Minibinder mutants against OmpW

The target was outer membrane protein OmpW from Alcanivoracaceae.

Target sequence: MKLRGQGKNAMALVALMAAGPALAHEAGDFIVRFGAIQVDPDVSSETFDSALPVVGGLGVDVDDDTQLGLTFAYMVTDAIGVELVGATPFTHDIILDTGGSGVVIGETSHLPPTLLAQYYAPSVGPVRAYLGAGINYTLFFDDSIDDAVVSPLLGGADADVKLSNSVGFAWEVGADVAINDNWLFNVSVWNIDIDTEARLYVNDARVDKIDVEIDPWVYMVGLGYRF

Starting minibinder: MKELFKELGKELSAIAEEANKIADETYEYLVKKALEEGGEDLKEELEEILTQYQKAKVMTLTITLFGYYLIFIFEQMYKKSQ

This is the structural model for those sequences.
């Protein structure tokens, strides 16, 4: 439907926009979405060796973080898309789980690039909901221990924690809400399998490693542009 | 390798800046020309000019952010492999 050349068609389109125009993604469309993206970990952790000072018998927890999200989707058919999910790096506190309030002992950063295949349900008014499934790769970097907290408890020893990279399954539910022919509002939720090893080093020697399931819920709200 | 990643970031930024400049200048020229001519379909023409301008700006932003994201990912993968 083209607006050019007819005032009646332009007024009908304006009325549809005012009434919430239908959003129809078509084969060949390229959709970029950007907004606030939050990683909310649902952590399950093994515990460190009970013989270790300070950390023995304890697990770890990881807090949430919010960053700028950026996703790219290409419509292979009118209903099937391929999506790449990205974000500016997340930084999370590493928390020693003491059974109470916990103690922040360090930080980790990560990037979780995710590739998904998507199915878009038929639109309902201005809304087009979709499901996705795919593969996440999570790259952990800049892992650090707060030496001011930990080193005094180890008699001045140098401690470090490193997290291993992860590959896992991801799934998605999202919705696009038409603003006009090109702009949309988006909300999305992912659940991502992120399994890592927390490797504890004292004076550059690895003294323990524990399995940590992070398995976050990831939420995004933002805007999108359909080309 | 560190120099390569830094240089790629600089090149991407320079390309994005030039693309934005071209888009801004083209938009300003086309709007000025449309207003000076004042044809029967002026509203429709201005809407089309705005739409093409928005596409250019959003595409530039998209490519730039995706490029920085890829550069940063590869840099971190390289560091971790060391």
């Amino acid at each position: 439907m083209k607006l050019r050349g007819q005032g009646k068609n332009a007024m009908a389109l304006v009325a549809l926009m005012a009434a919430g125009p239908a959003l129809a993604h078509e084969a060949g469309d390229f959709i970029v979405r950007f907004g606030a993206i939050q990683v909310d970990p649902d952590v399950s952790s093994e515990t460190f060796d009970s013989a270790l000072p300070v950390v023995g018998g304890l697990g770890v927890d990881v807090d949430d973080d919010t960053q700028l999200g950026l996703t790219f989707a290409y419509m292979v058919t009118d209903a099937i898309g391929v999506e790449l999910v990205g974000a500016t790096p997340f930084t999370h506190d590493i928390i020693l789980d003491t059974g109470g309030s916990g103690v922040v002992i360090g930080e980790t950063s990560h990037l979780p690039p995710t590739l998904l295949a998507q199915y878009y349900a038929p639109s309902v008014g201005p809304v087009r909901a979709y499901l996705g499934a795919g593969i996440n790769y999570t790259l952990f970097f800049d892992d650090s221990i707060d030496d001011a907290v930990v080193s005094p408890l180890l008699g001045g020893a140098d401690a470090d924690v490193k997290l291993s990279n992860s590959v896992g399954f991801a799934w998605e539910v999202g919705a696009d809400v038409a603003i006009n022919d090109n702009w949309l509002f988006n909300v999305s939720v992912w659940n991502i399998d992120i399994d890592t090893e927390a490797r504890l080093y004292v004076n550059d020697a690895r003294v323990d490693k524990i399995d940590v399931e992070i398995d976050p819920w990831v939420y995004m709200v933002g805007l999108g542009y359909r080309f | 390798m560190k120099e390569l990643f830094k240089e790629l970031g600089k090149e991407l930024s320079a390309i994005a800046e030039e693309a934005n400049k071209i888009a801004d200048e083209t938009y300003e020229y086309l709007v000025k020309k449309a207003l000076e001519e004042g044809g029967e379909d002026l509203k429709e023409e201005l809407e089309e000019i705005l739409t093409q301008y928005q596409k250019a700006k959003v595409m530039t932003l998209t490519i730039t952010l995706f490029g920085y994201y890829l550069i940063f990912i590869f840099e971190q993968m390289y560091k971790k492999s060391q």

All structures and binding outcomes here were predicted by computer, and none was measured.

The first mutant put Y69N into the second helix of the starting design, which served as the template. That design had no reliable placement on OmpW, so what its residues touched was unknown. The predicted effect of Y69N was to reduce binding. The mutant could not be placed reliably either, leaving the loss unexplained, and it was set aside.

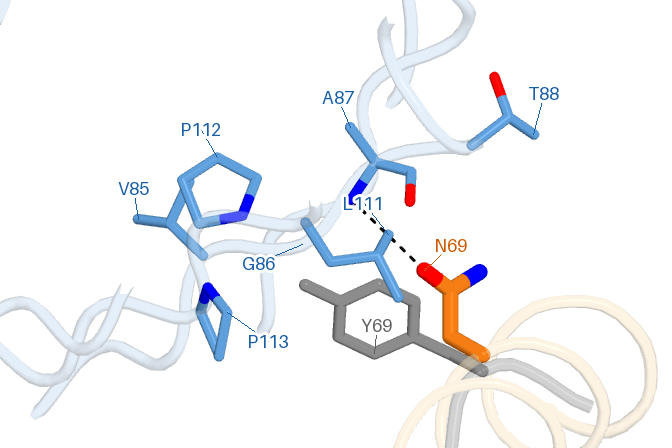
Y69N, with the old side chain in gray, the new one in orange and target residues, including G86, A87, L111 and P113, in blue. In every panel, a dashed line is a polar contact in that particular model; the text goes by what most predictions agree on, which may be fewer bonds.

Given L65V and Y69L together, both in helix 2, the next mutant was expected to fall short of the template. Its position on the target was uncertain, and this pair alone could not show which smaller side chain was responsible.

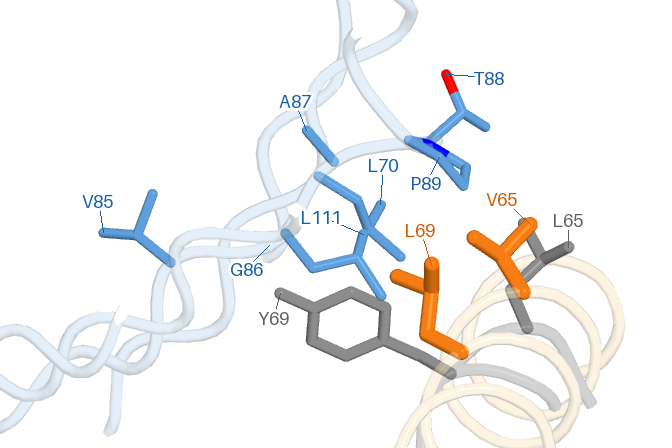
L65V and Y69L, with target residues including L70, G86, A87 and L111.

E44K and Y69E reversed one charge on helix 2 and put another in place of the tyrosine. The pair was expected to weaken binding. No dependable contacts were available to explain why, and neither mutation was kept.

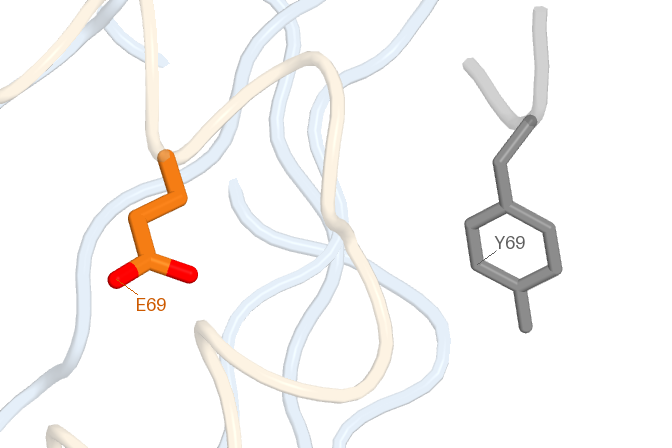
Y69E, with the old binder laid onto the new pose and no target residue near enough to draw.

Y69F kept the aromatic ring and removed only its hydroxyl. The prediction: a worse binder. The hydroxyl may have contributed something, but the modelled complex was too uncertain to identify a partner for it.

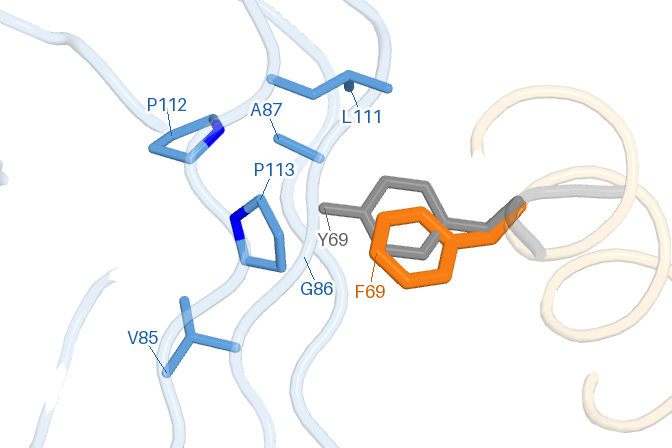
Y69F, with target residues including G86, A87, L111 and P113.

M59V exchanged a flexible methionine in helix 2 for a short, branched valine. Its computed effect was to reduce binding relative to the template. Valine has less reach and suits helices less well, though without a settled pose either explanation was a guess.

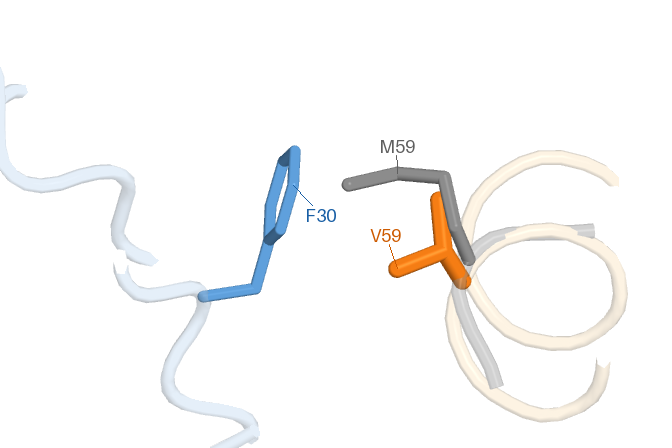
M59V and target F30, with the old binder laid onto the new pose.

With Q54G, which removed a polar side chain from helix 2, the mutant was expected to bind less well than the template. Its contacts were unresolved. Glycine tends to loosen helices, so the cost could have come from the backbone as well as from the missing amide.

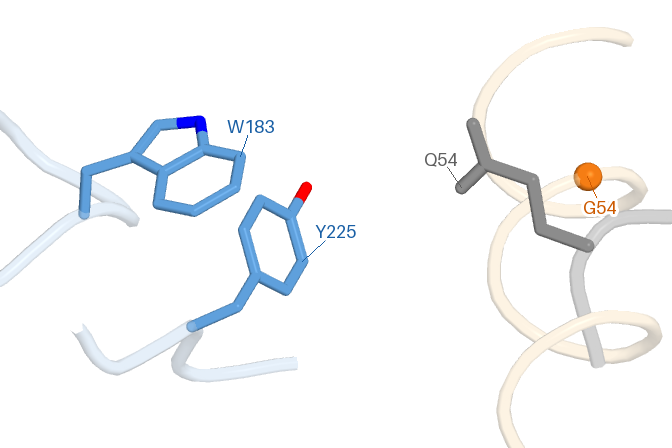
Q54G, with target W183 and Y225.

K80F replaced a charged side chain near the binder's C terminus with an aromatic one. It was expected to leave binding about as it was. The added hydrophobic surface brought no well-defined placement, and the template kept its lysine.

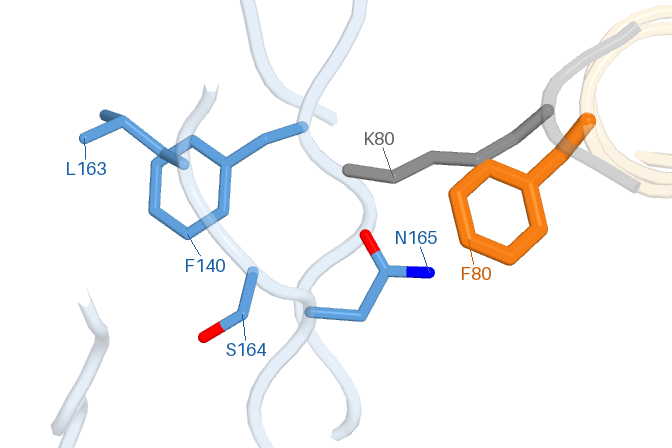
K80F, with target F140, L163, S164 and N165.

L65V was then made alone, shortening the leucine. The prediction: essentially no change in binding. The pose stayed uncertain and the mutation was not kept, but the result suggested that Y69L had caused the loss in the earlier pair.

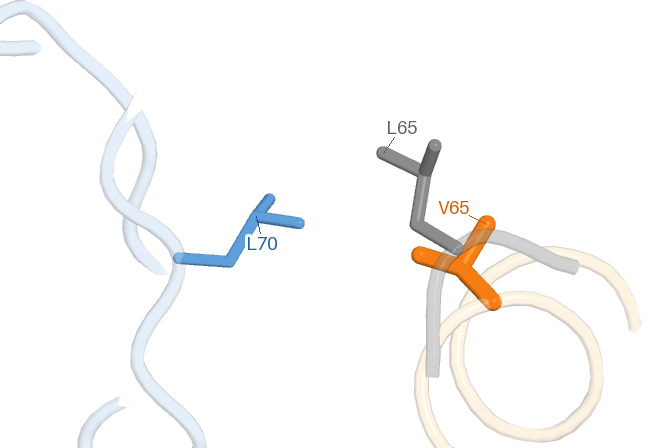
L65V, with target L70.

V58Y put a large aromatic side chain in place of a small aliphatic one in helix 2. What it did to predicted binding was reduce it. Crowding was one possible cause, with no trustworthy structure to confirm it. The starting design remained the template.

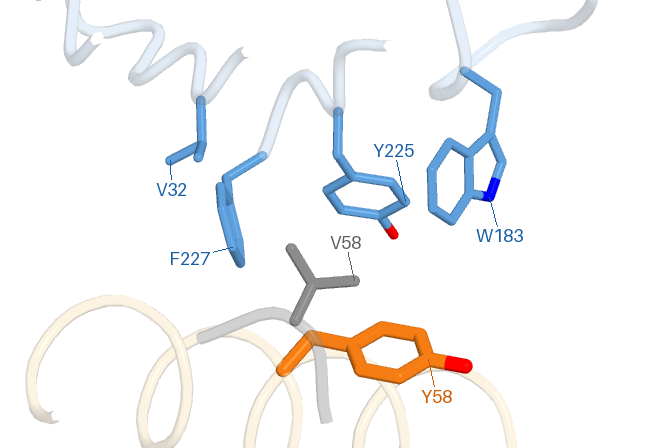
V58Y, with target V32, W183, Y225 and F227.

Given L65F, which traded the leucine for an aromatic ring, the mutant was expected to surpass the template by a wide margin. The binder now took a well-defined position, with F65 lying against L70, G86 and A87 on the target's strands. Glycine and alanine leave a shallow spot on a sheet, and a broad ring probably filled it in a way that leucine and valine could not. This mutant became the template.

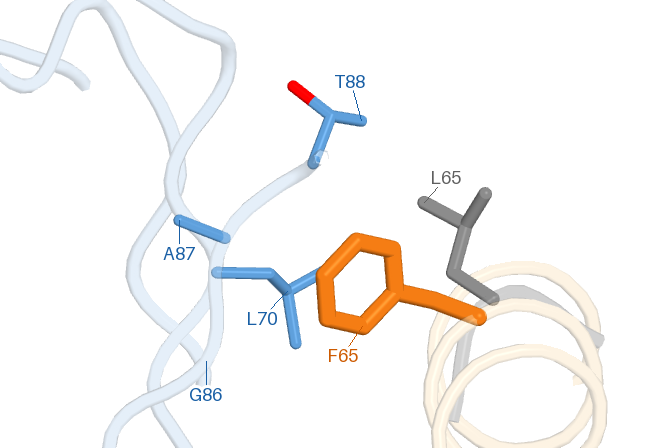
L65F, with target L70, G86, A87 and T88.

V58L and F72W enlarged two hydrophobic residues of helix 2. V58 had rested on target V32, Y225 and F227, and binder F72 on target P89, L111 and F141. The pair was expected to weaken binding greatly. W72 kept the same partners, while L58 exchanged target V32 for W183. Binder Q54 lost its hydrogen bond to target W183 and its contact with Y225, and binder L61 left target L70, although binder T62 gained target F72. The longer leucine may have displaced Q54, but neither mutation was tested alone, and both were dropped.

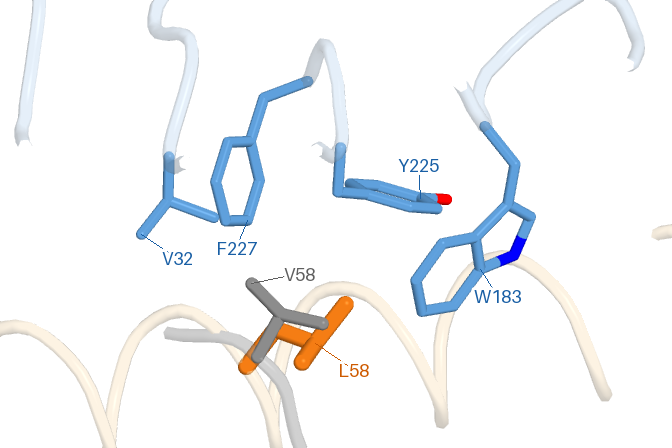
V58L, with target V32, W183, Y225 and F227.

Q76Y and M77D changed neighbors toward the end of helix 2, where Q76 had touched target L139 and F141, and M77 had touched L139. The prediction: a far worse binder. The mutant no longer had a reliable placement. A charged aspartate beside the target's leucine was a plausible cause, though the bulk of the tyrosine could also have mattered.

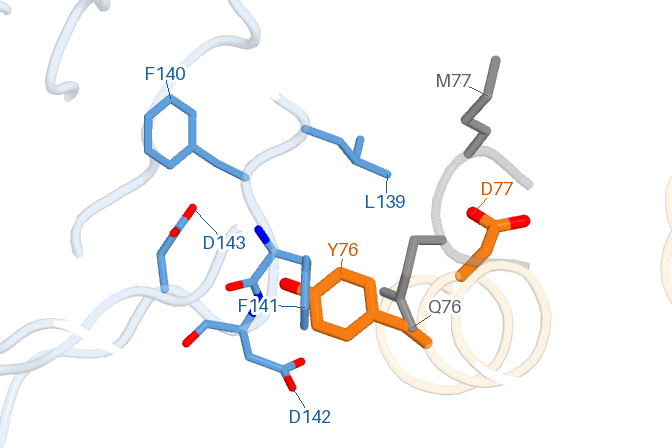
Q76Y and M77D laid onto the earlier design's pose, with target residues including L139, F140 and F141.

Y69N was tried again, now on the template carrying F65, in which Y69 lay across target G86, A87, L111 and P113. Its predicted effect was to reduce binding sharply. The defined pose was lost as well. A short, polar asparagine presumably could not cover the largely nonpolar patch under the ring.

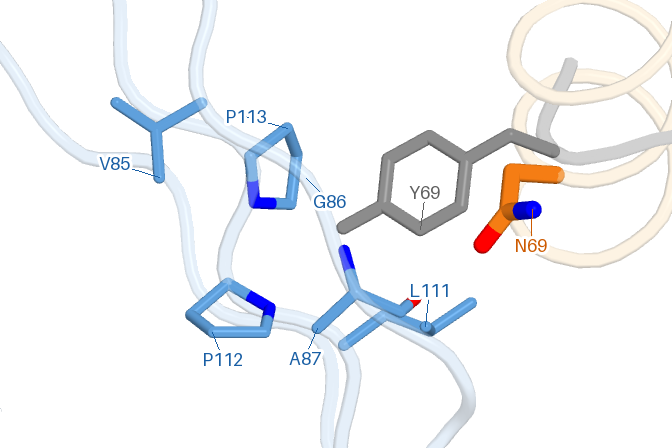
Y69N, with target V85, G86, A87, L111, P112 and P113.

A19S and Y69Q paired a change at that same tyrosine with one in helix 1, where A19 had no consistent contact with the target. Given both, the mutant was expected to fall far short of the template. S19 found no steady partner either. Q69 hydrogen-bonded to the backbone of target A87 and touched L111, but the binder shifted and its K55 lost target Y225. The likely lesson was that a hydrogen bond did not replace the ring's packing, although A19S could not be ruled out.

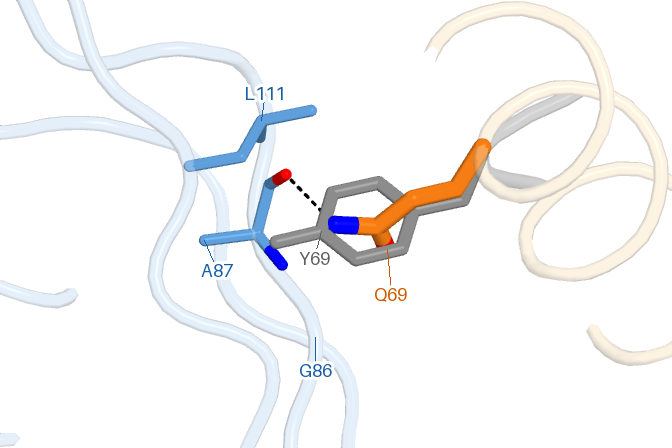
Y69Q and target G86, A87 and L111, with the old binder laid onto the new pose.

I73V trimmed a helix 2 isoleucine that had sat against target L111 and P113. It was expected to weaken binding. V73 only grazed target L111 and L139 and no longer reached P113, which suggested that it was too short for the gap. The template was unchanged.

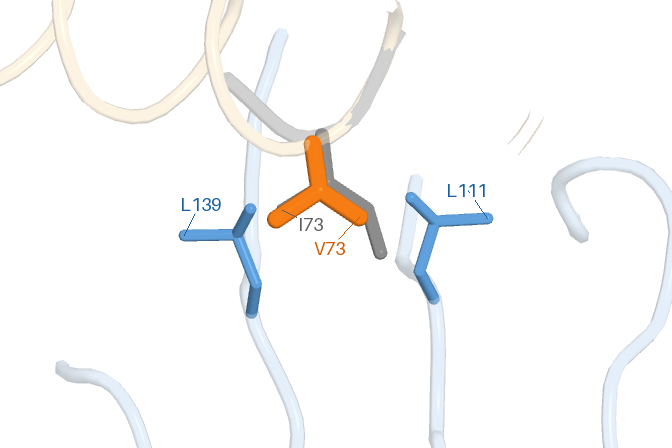
I73V and target L111 and L139, with the old binder laid onto the new pose.

Q54M and Y69S altered two separate parts of the interface. Q54 had hydrogen-bonded to target W183 and leaned on Y225, while Y69 had covered target G86, A87, L111 and P113. The prediction: a much worse binder. This mutant could not be placed with confidence. Methionine lacks the amide and serine lacks the ring, so either loss, or both, may have been responsible.

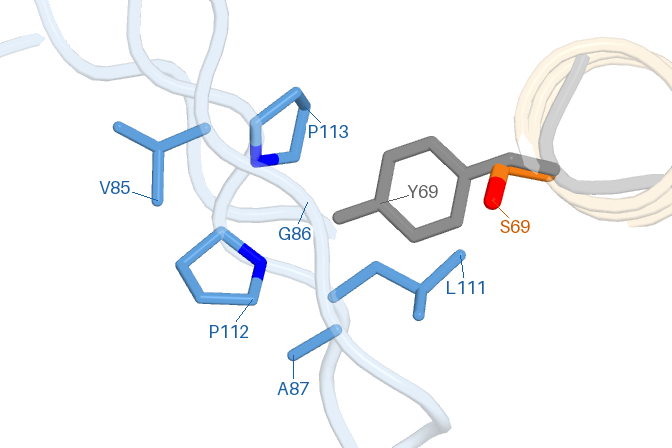
Y69S laid onto the earlier design's pose, with target residues including G86, A87, L111 and P113.

K2E and I73F reversed a charge in helix 1, where K2 had no regular target partner, and enlarged the isoleucine that had met target L111 and P113. Their predicted effect was to improve binding. F73 kept both contacts and also reached target Y137 and L139, while E2 made no lasting contact. The wider reach of the ring was the likelier reason and agreed with the loss on shortening to valine, but the mutations were not separated. Both were carried forward.

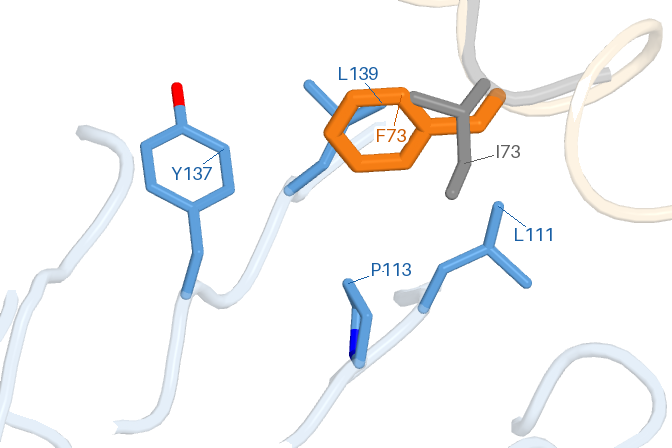
I73F, with target L111, P113, Y137 and L139.

The best design overall thus carried K2E, L65F and I73F. It had a confidently modelled interface and was predicted to bind far better than the start.

Final sequence: MEELFKELGKELSAIAEEANKIADETYEYLVKKALEEGGEDLKEELEEILTQYQKAKVMTLTITFFGYYLIFFFEQMYKKSQ

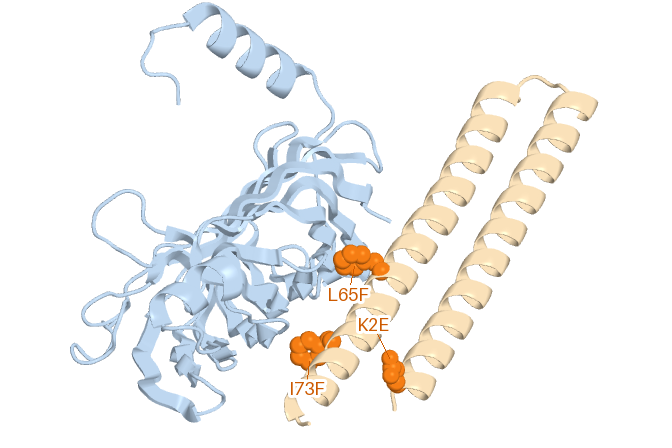
The whole final complex, with the target in pale blue, the binder in pale orange and side chains that differ from the start as orange spheres.

The predictions favored a long helix presenting a mostly hydrophobic face to the target's strands, with aromatic rings at its center. Binder F65 covered target L70, G86 and A87, and was the single change that gave a large gain. Binder Y69 spanned target G86, A87, L111 and P113, and every mutant that replaced it fared worse, even with phenylalanine, although that one was tried only before the pose was defined. Position 73 appeared to need a large hydrophobic side chain, with phenylalanine reaching target Y137 and L139. Binder F66 and F72 extended this aromatic face.

Toward one end, the favored design kept a compact V58 against target V32, Y225 and F227, M59 against F227, and the amide of Q54 hydrogen-bonded to target W183. Toward the other, binder Q76 and M77 lay on target L139. Binder K80 hydrogen-bonded to target N165 and the backbone of F140 and L163, though replacing it in the starting design had made little difference. The predictions argued against small or polar replacements at 69, shortening 59 or 73, enlarging 58 and putting glycine at 54. Tryptophan at 72, tyrosine at 76 and aspartate at 77 were also suspect, but appeared only in double mutants.